Design review of a minibinder against a Fluviicola DUF4252 domain-containing protein

The site on this target, a DUF4252 domain-containing protein from Fluviicola, posed a problem of mixed chemistry. A largely helical patch of methionine, isoleucine, leucine and aromatic side chains lay among charged residues, many of them acidic, so a binder had to cover a greasy surface while accommodating groups that prefer water.

Target sequence: MKILIFVLIAFSSLTAYSQLDRKSIYNALASESKETVQKQLDELQKLKESSEVKAFKGALTMKAAQFEKTAKDKLALFNSGKKVLETEIKSNDENVEYRFLRLLIQENAPKQLKYDGNITEDAASIMIGYGKLKESTKTALETYAKKSASLKELF

Starting binder, 83 residues: GEAEREKRLKELRILIEALEKALRGDEDFEVVAAIAAALSGPGVVTPFVSFIKRRRGSKDGNYSFIRAIIEVLRREMERLEKQ

Folding the sequences together gives this model.
């Protein structure tokens, strides 16, 4: 009895580390705090690698680029995150949440980065696949849509 | 299952055809909205129906976005056909 309870508690702790906290991730994506974004990158680093973990790391890495001091470091970090997210989208082209992540970044990226080529495509995918999204993602999407040029008319 | 997959393929084909007709002027976007509502249920359809309704009576709407919608639906059909 006591040994089994201890194992369940320990297993629950490991299970908690293996779960994505979407609410916190989307709060970080909406945040202007370097500390908030870095905390979520650190939490994602602790999780077992998966397509979802990679996609969220890619998006948060591109978000974090704004906190770098030099243009060289901003670009290096941005390109690193972009490569990761684009790889996961290419391998999972049906995944609506990854397209929402890309749309979030592309609509807010500095124009000089020219990372804005998929907004129409991704907005259409998001609209059609809205019902497939997890509830926490729907909440983040509805909040963001209020200020989104491409999603504002749709939601 | 197989029956559910075949039903979804048929539904997607009907909706794509209606959208293509509307782009050519052969069908009203109001009819497209009714077809979408009938096929998808209220929870999934709301953003799509709202967008289509805003285009009713307009021949010069944003057709690039509607073409993007058709491409999303075609990709879903292709995925289902390969299952």
């Amino acid at each position: 009895m006591k040994i089994l309870i201890f194992v369940l508690i320990a297993f629950s702790s490991l299970t908690a580390y293996s779960q994505l906290d979407r609410k916190s991730i989307y709060n970080a994506l909406a945040s202007e705090s370097k500390e908030t974004v870095q905390k979520q990158l650190d939490e994602l680093q602790k999780l077992k690698e998966s397509s979802e973990v990679k996609a969220f790391k890619g998006a948060l890495t591109m978000k974090a680029a704004q906190f770098e001091k030099t243009a060289k470091d901003k670009l290096a970090l941005f390109n690193s995150g972009k490569k990761v997210l684009e790889t996961e989208i290419k391998s999972n082209d049906e995944n609506v949440e990854y397209r929402f992540l890309r749309l979030l970044i592309q609509e807010n990226a500095p124009k000089q980065l020219k990372y804005d080529g998929n907004i129409t495509e991704d907005a259409a995918s998001i609209m059609i696949g809205y019902g497939k999204l997890k509830e926490s993602t729907k909440t983040a999407l509805e909040t963001y849509a209020k200020k989104s040029a491409s999603l504002k008319e749709l939601f | 299952g197989e029956a559910e997959r075949e039903k979804r393929l048929k539904e997607l084909r009907i909706l794509i055809e209606a959208l293509e007709k509307a782009l050519r002027g052969d069908e009203d976007f109001e009819v497209v909205a009714a077809i979408a509502a009938a096929l998808s249920g209220p929870g999934v359809v709301t953003p799509f129906v709202s967008f289509i309704k805003r285009r009713r009576g307009s021949k010069d709407g944003n057709y690039s976005f509607i073409r993007a919608i058709i491409e999303v639906l075609r990709r879903e059909m292709e995925r289902l056909e390969k299952q």

The starting binder met the site with two helices. Its helix 3 set Pro47, Phe48 and Phe51 against target Met127, Tyr130, Leu154 and Phe155, while its helix 4 ran along target Thr120 to Ile128 and reached the loop bearing Asp93 and Glu94. Each mutant was made from the best design so far, the incumbent, and compared with it; all substitutions were in the binder. Every structure and every change in binding described here was predicted, not measured.

1. Carrying Gly43→Ala/Arg79→Glu, the binder was predicted to hold the target more weakly than the starting design, which remained the incumbent. Arg79 had formed a salt bridge with target Asp93 and rested against Glu94, whereas glutamate put a negative charge beside both. Ala43, in a loop previously free of steady contact, only grazed target Tyr130 and Gly131. Charge repulsion seemed the likelier cause, although the substitutions were not tested separately.

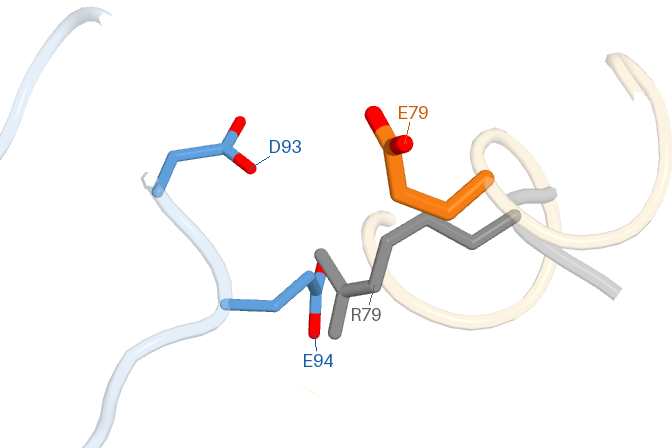
Arg79→Glu is shown with the old side chain in gray, the new one in orange, and target Asp93 and Glu94 in blue. Each close-up shows one of several predicted models, with close polar atoms joined by dashes; some don't hold up in repeat predictions, and the text doesn't count them.

2. When Ala68→Leu was introduced, modelled binding weakened, and the substitution was dropped. Both side chains lay against target Thr120 from helix 4, so the larger one found no new partner. Binder Phe48 gained a contact with target Ile128, but this did not compensate. Position 68 may have had too little room for leucine.

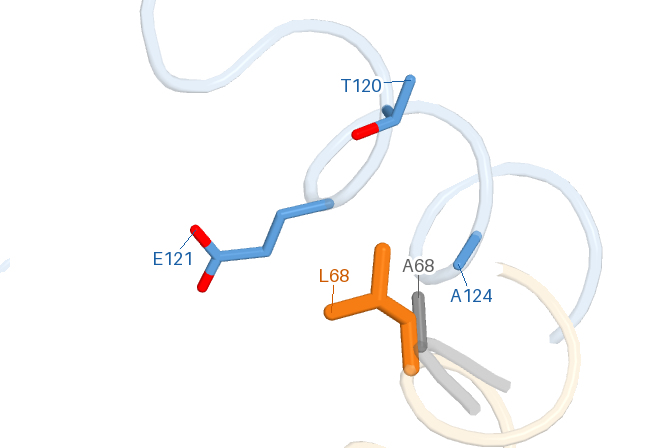
Ala68→Leu is shown with target Thr120, Glu121 and Ala124.

3. Here Phe65→Met/Glu71→Lys was examined, and predicted binding was enhanced, making this mutant the incumbent. In helix 4, Phe65 had touched target Ala123, Ala124, Met127 and Leu154; the more flexible methionine settled against Thr120, Ala124 and Met127. Binder Glu71 had lacked a steady partner, while lysine lay against target Glu121 and formed a salt bridge with it. A better nonpolar fit, the charge reversal or both could have supplied the gain.

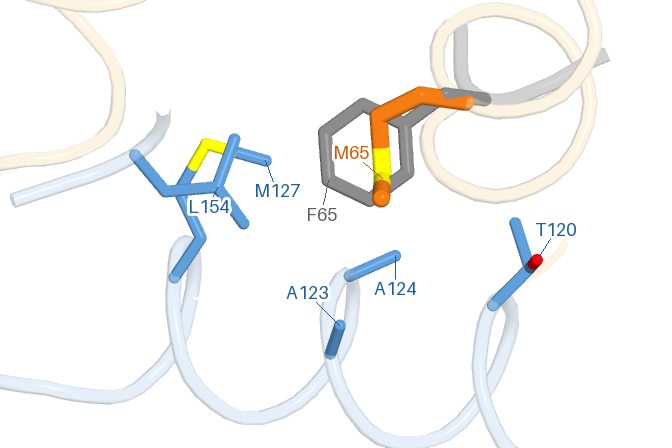
Phe65→Met is shown with target Thr120, Ala123, Ala124, Met127 and Leu154.

4. The computed effect of Arg13→Lys/Val45→Ser was that binding became neither appreciably stronger nor weaker. Position 13 in helix 1 and position 45 in a loop had no lasting contact with the target before or after, which was consistent with the neutral result. Neither substitution was kept.

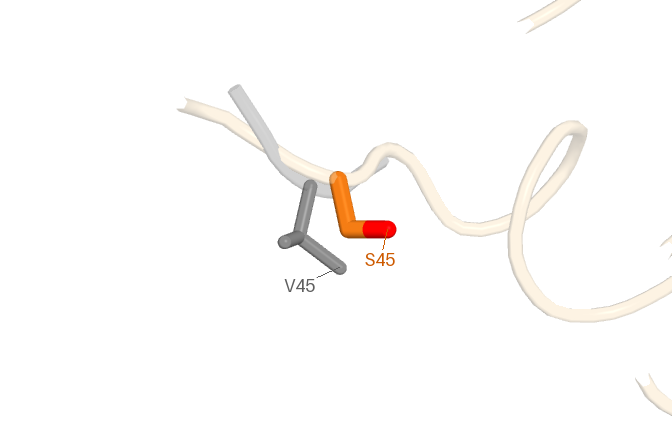
Val45→Ser is shown, with no target residue near enough to be drawn.

5. With Arg75→Ala, the binder formed a stronger predicted interaction than the incumbent, and the substitution was carried forward. Arg75, in helix 4, had made a salt bridge with target Glu121 but also sat near the positive charge of target Arg99. Alanine made no steady contact, which suggested that relief from repulsion outweighed the lost bridge. Elsewhere, binder Ile69 gained contact with target Ala124, while binder Arg54 lost its hydrogen bond to the backbone of target Glu153 and binder Lys71 its packing against target Glu121.

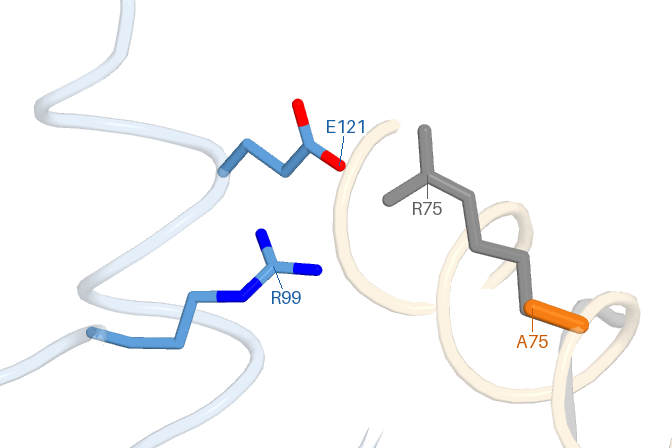
Arg75→Ala is shown with target Arg99 and Glu121.

6. Once Pro47→Trp was introduced, predicted binding weakened greatly, and the incumbent stood. The proline in helix 3 had nestled against target Met127, Tyr130 and Phe155. Tryptophan kept Met127 and reached Ile128 but gave up both aromatic partners, and binder Ile69 left target Ala124. The compact proline ring apparently fitted a space that the bulky indole could not.

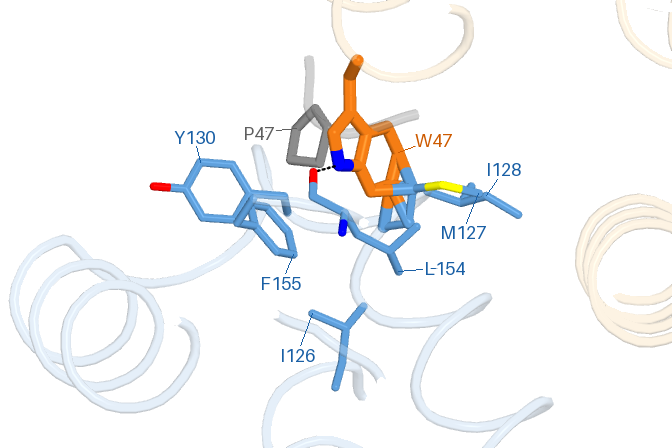
Pro47→Trp is shown with target residues including Met127, Ile128, Tyr130 and Phe155.

7. Lys7→Ser/Pro42→Ala was examined next; it diminished computed binding and was set aside. Neither position, in helix 1 and a loop respectively, touched the target steadily in either form, so direct contacts did not explain the loss. Among other shifts, binder Pro47 lost target Met127 and binder Ile69 lost target Ala124, hinting at an indirect effect on how the helices sat.

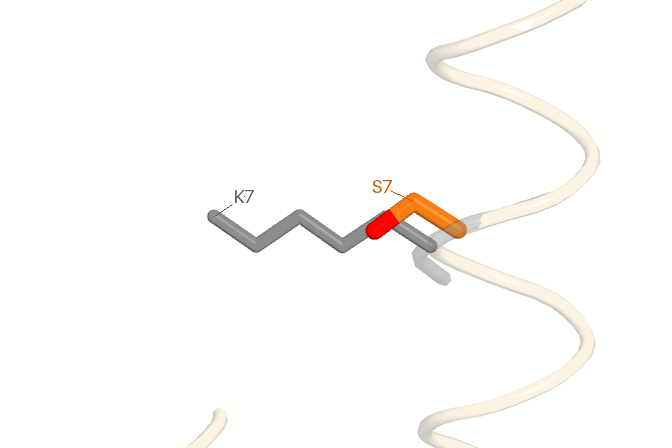
Lys7→Ser is shown, with no target residue close enough to appear.

8. The expected effect of Phe48→His was much weaker binding, and phenylalanine was retained. Its ring had pressed on target Met127 from helix 3, whereas histidine met target Leu154 in a shifted pose. Binder Pro47 came away from target Tyr130 and Phe155, and binder Phe51 from target Met127. The smaller, more polar ring was probably a poor partner for methionine, leaving the neighbouring contacts without support.

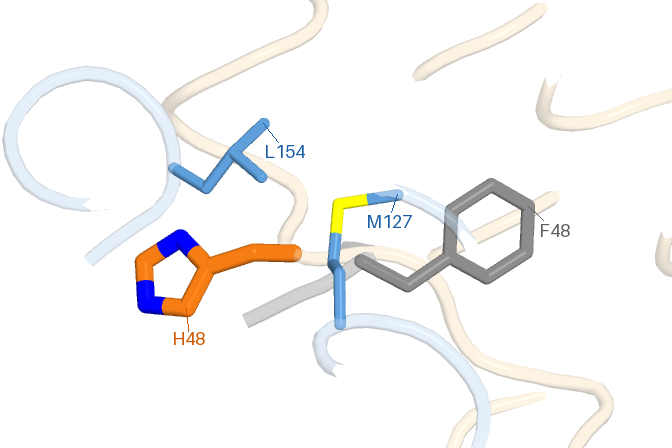
Phe48→His is shown with target Met127 and Leu154.

9. Bearing Leu73→Glu/Arg79→Lys, the binder made a weaker modelled interaction than the incumbent and did not replace it. Glu73 still lay against target Ile128, as leucine had, but brought a carboxylate to a hydrocarbon surface. Lys79 formed salt bridges with both target Asp93 and Glu94, where arginine had bridged only Asp93. Since the positive charge survived, suspicion fell mainly on Glu73, but the pairing left this unproven.

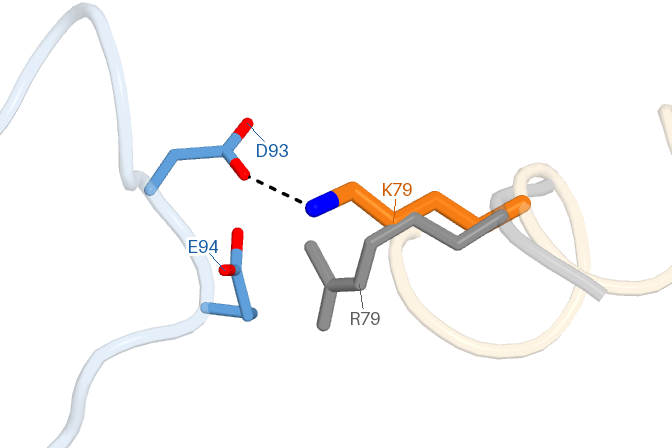
Arg79→Lys is shown with target Asp93 and Glu94.

10. When Gly41→Pro was introduced, predicted binding weakened, so glycine stayed. Neither residue at this loop position made a lasting contact with the target, although changes elsewhere included binder Pro47 parting from target Met127. Proline permits far fewer backbone conformations than glycine and may have strained the loop leading into helix 3.

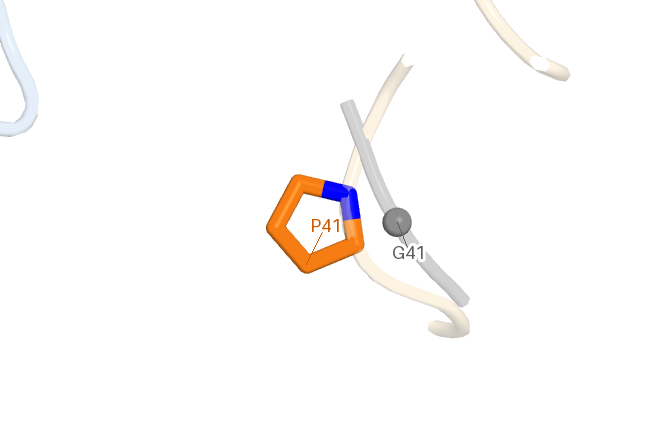
Gly41→Pro is shown, with no target residue within drawing range.

11. Here Ser50→Pro was examined, and computed binding was diminished, leaving the incumbent in place. Position 50 had no steady target partner as either residue. It lay in helix 3, however, between binder Phe48 and Phe51, and proline, which cannot donate a backbone hydrogen bond, plausibly disturbed the helix presenting those rings.

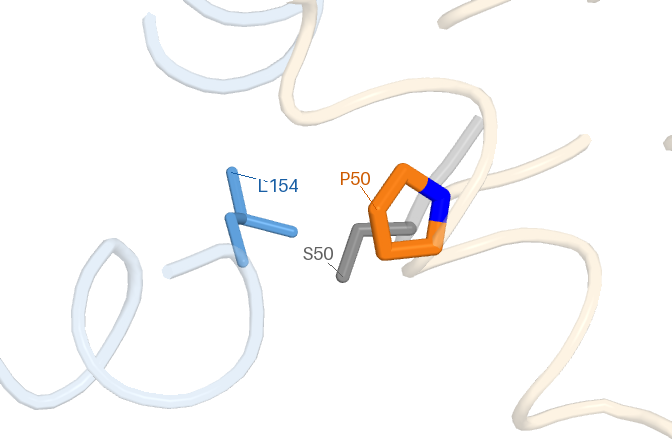
Ser50→Pro is shown with target Leu154.

12. The predicted effect of Ile69→Tyr/Leu73→Val was far weaker binding, and the pair was discarded. Ile69 had covered target Ala124, Met127 and Ile128, with Leu73 also meeting Ile128. The mutant could not be placed on the target with confidence, so its contacts were unknown. Tyrosine might have crowded the centre of the interface, or valine might have shortened the reach of helix 4; their effects could not be separated.

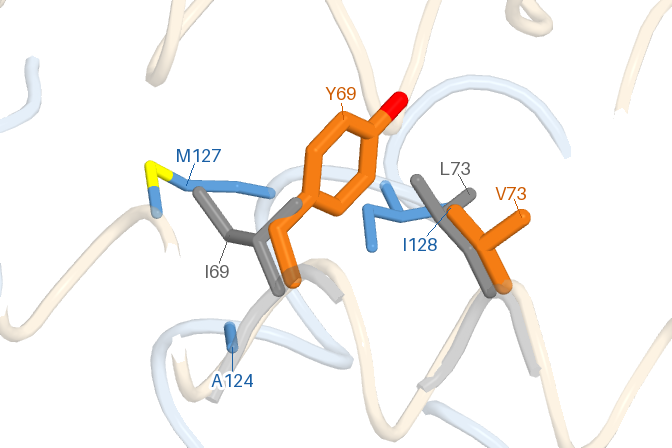
Ile69→Tyr/Leu73→Val is shown laid onto the earlier design's pose, with target Ala124, Met127 and Ile128.

13. Carrying Phe48→His/Ser64→Lys, the binder was predicted to bind far more weakly than the incumbent, which was kept. This time histidine stayed on target Met127, and Lys64 in helix 4 leaned on target Thr120, which serine had only brushed. However, binder Met65 lost target Met127 and binder Ile69 lost target Ala124. Because Phe48→His alone had caused a large drop, it probably accounted for much of this one.

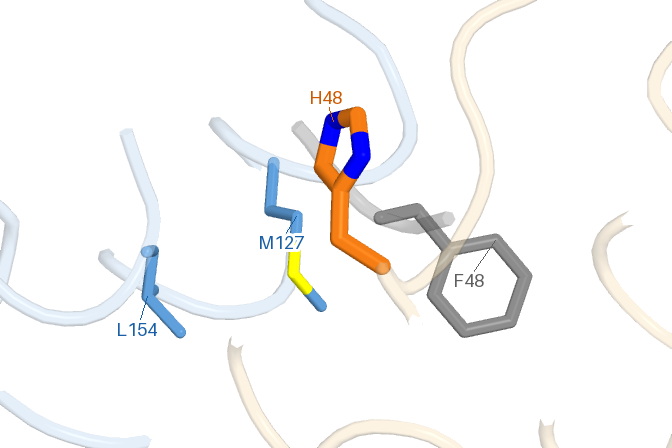
Phe48→His is shown beside target Met127 and Leu154.

14. When Ser50→Met was introduced, modelled binding stayed about the same, and the substitution was not adopted. Unlike serine, methionine just reached target Leu154, and binder Phe48 added a contact with target Ile128, without evident benefit. Tolerance of this larger, helix-compatible residue supported the idea that proline's earlier cost had arisen in the backbone.

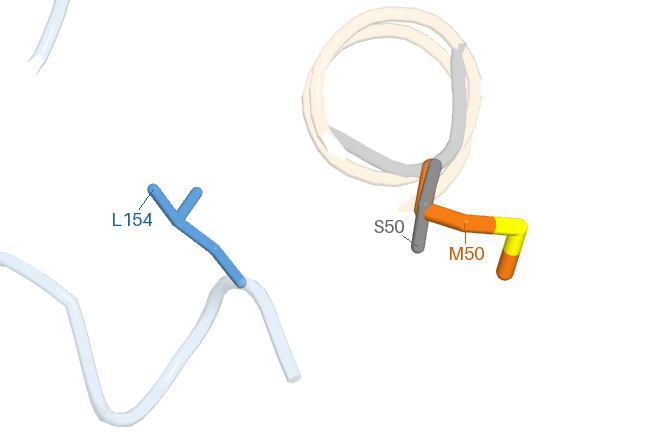
Ser50→Met is shown with target Leu154.

15. Arg79→Tyr was examined, and it greatly diminished predicted binding, so arginine remained. Tyrosine preserved the contact with target Glu94 but could not form the salt bridge with Asp93. New hydrogen bonds from binder Arg54 to the backbone of target Glu153 and Leu154 did not offset the loss. This single substitution gave the clearest sign that the acidic loop favored a positive partner.

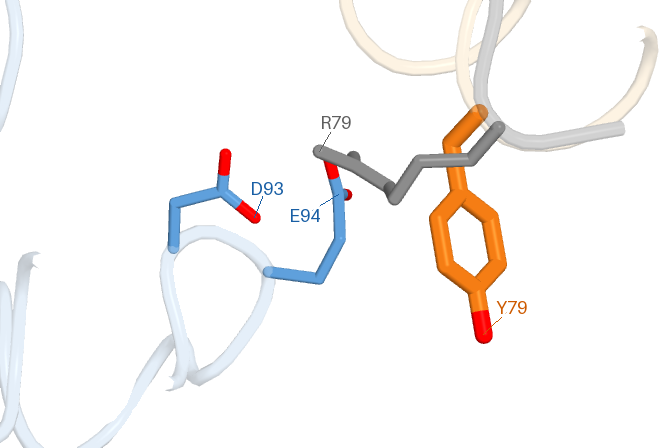
Arg79→Tyr is shown with target Asp93 and Glu94.

16. The expected effect of Ala68→Arg was much weaker binding, and the incumbent was unchanged. Alanine had sat against target Thr120, whereas the mutant yielded no reliable arrangement of the complex. Although target Glu121 offered an opposite charge nearby, this result and the earlier one with leucine suggested that size was the limit here.

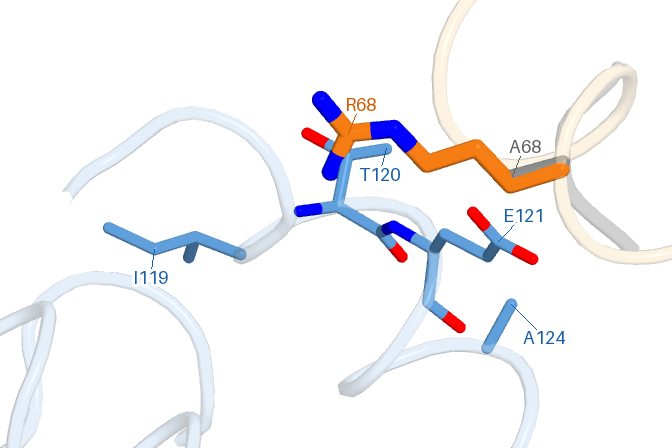
Ala68→Arg is shown laid onto the earlier design's pose, with target Ile119, Thr120, Glu121 and Ala124.

The best design overall was mutant 5, which carried Phe65→Met/Glu71→Lys/Arg75→Ala. Its predicted binding was far better than that of the starting design, and its interface was modelled with confidence.

Final sequence: GEAEREKRLKELRILIEALEKALRGDEDFEVVAAIAAALSGPGVVTPFVSFIKRRRGSKDGNYSMIRAIIKVLRAEMERLEKQ

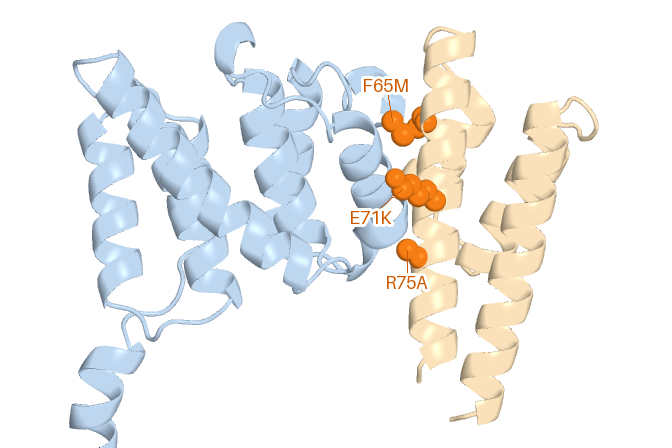
The whole final complex is shown with the target in pale blue, the binder in pale orange, and the side chains that differ from the start as orange spheres.

The predictions favored a closely fitted nonpolar surface centred on target Met127. On binder helix 3, that meant compact Pro47 against target Tyr130 and Phe155, a hydrophobic ring at position 48 against Met127, and Phe51, which was never varied, against Met127 and Leu154. On binder helix 4, Met65, Ile69, Leu73 and the likewise unvaried Val72 covered the target helix from Thr120 to Ile128, with small Ala68 against Thr120.

At the edge of the site, the predictions favored binder Arg79 beside target Asp93 and Glu94, and a small neutral residue at binder position 75, near target Arg99. Binder Met65 and Lys71 were supported only as a pair, and Lys71 was not among the final interface contacts. The binder changes to avoid were added bulk at 47 or 68, histidine at 48, loss of the positive charge at 79, and proline at 41 or 50. Paired substitutions also argued, less firmly, against tyrosine at 69, a charged or shorter side chain at 73, and replacing Lys7 and Pro42 together.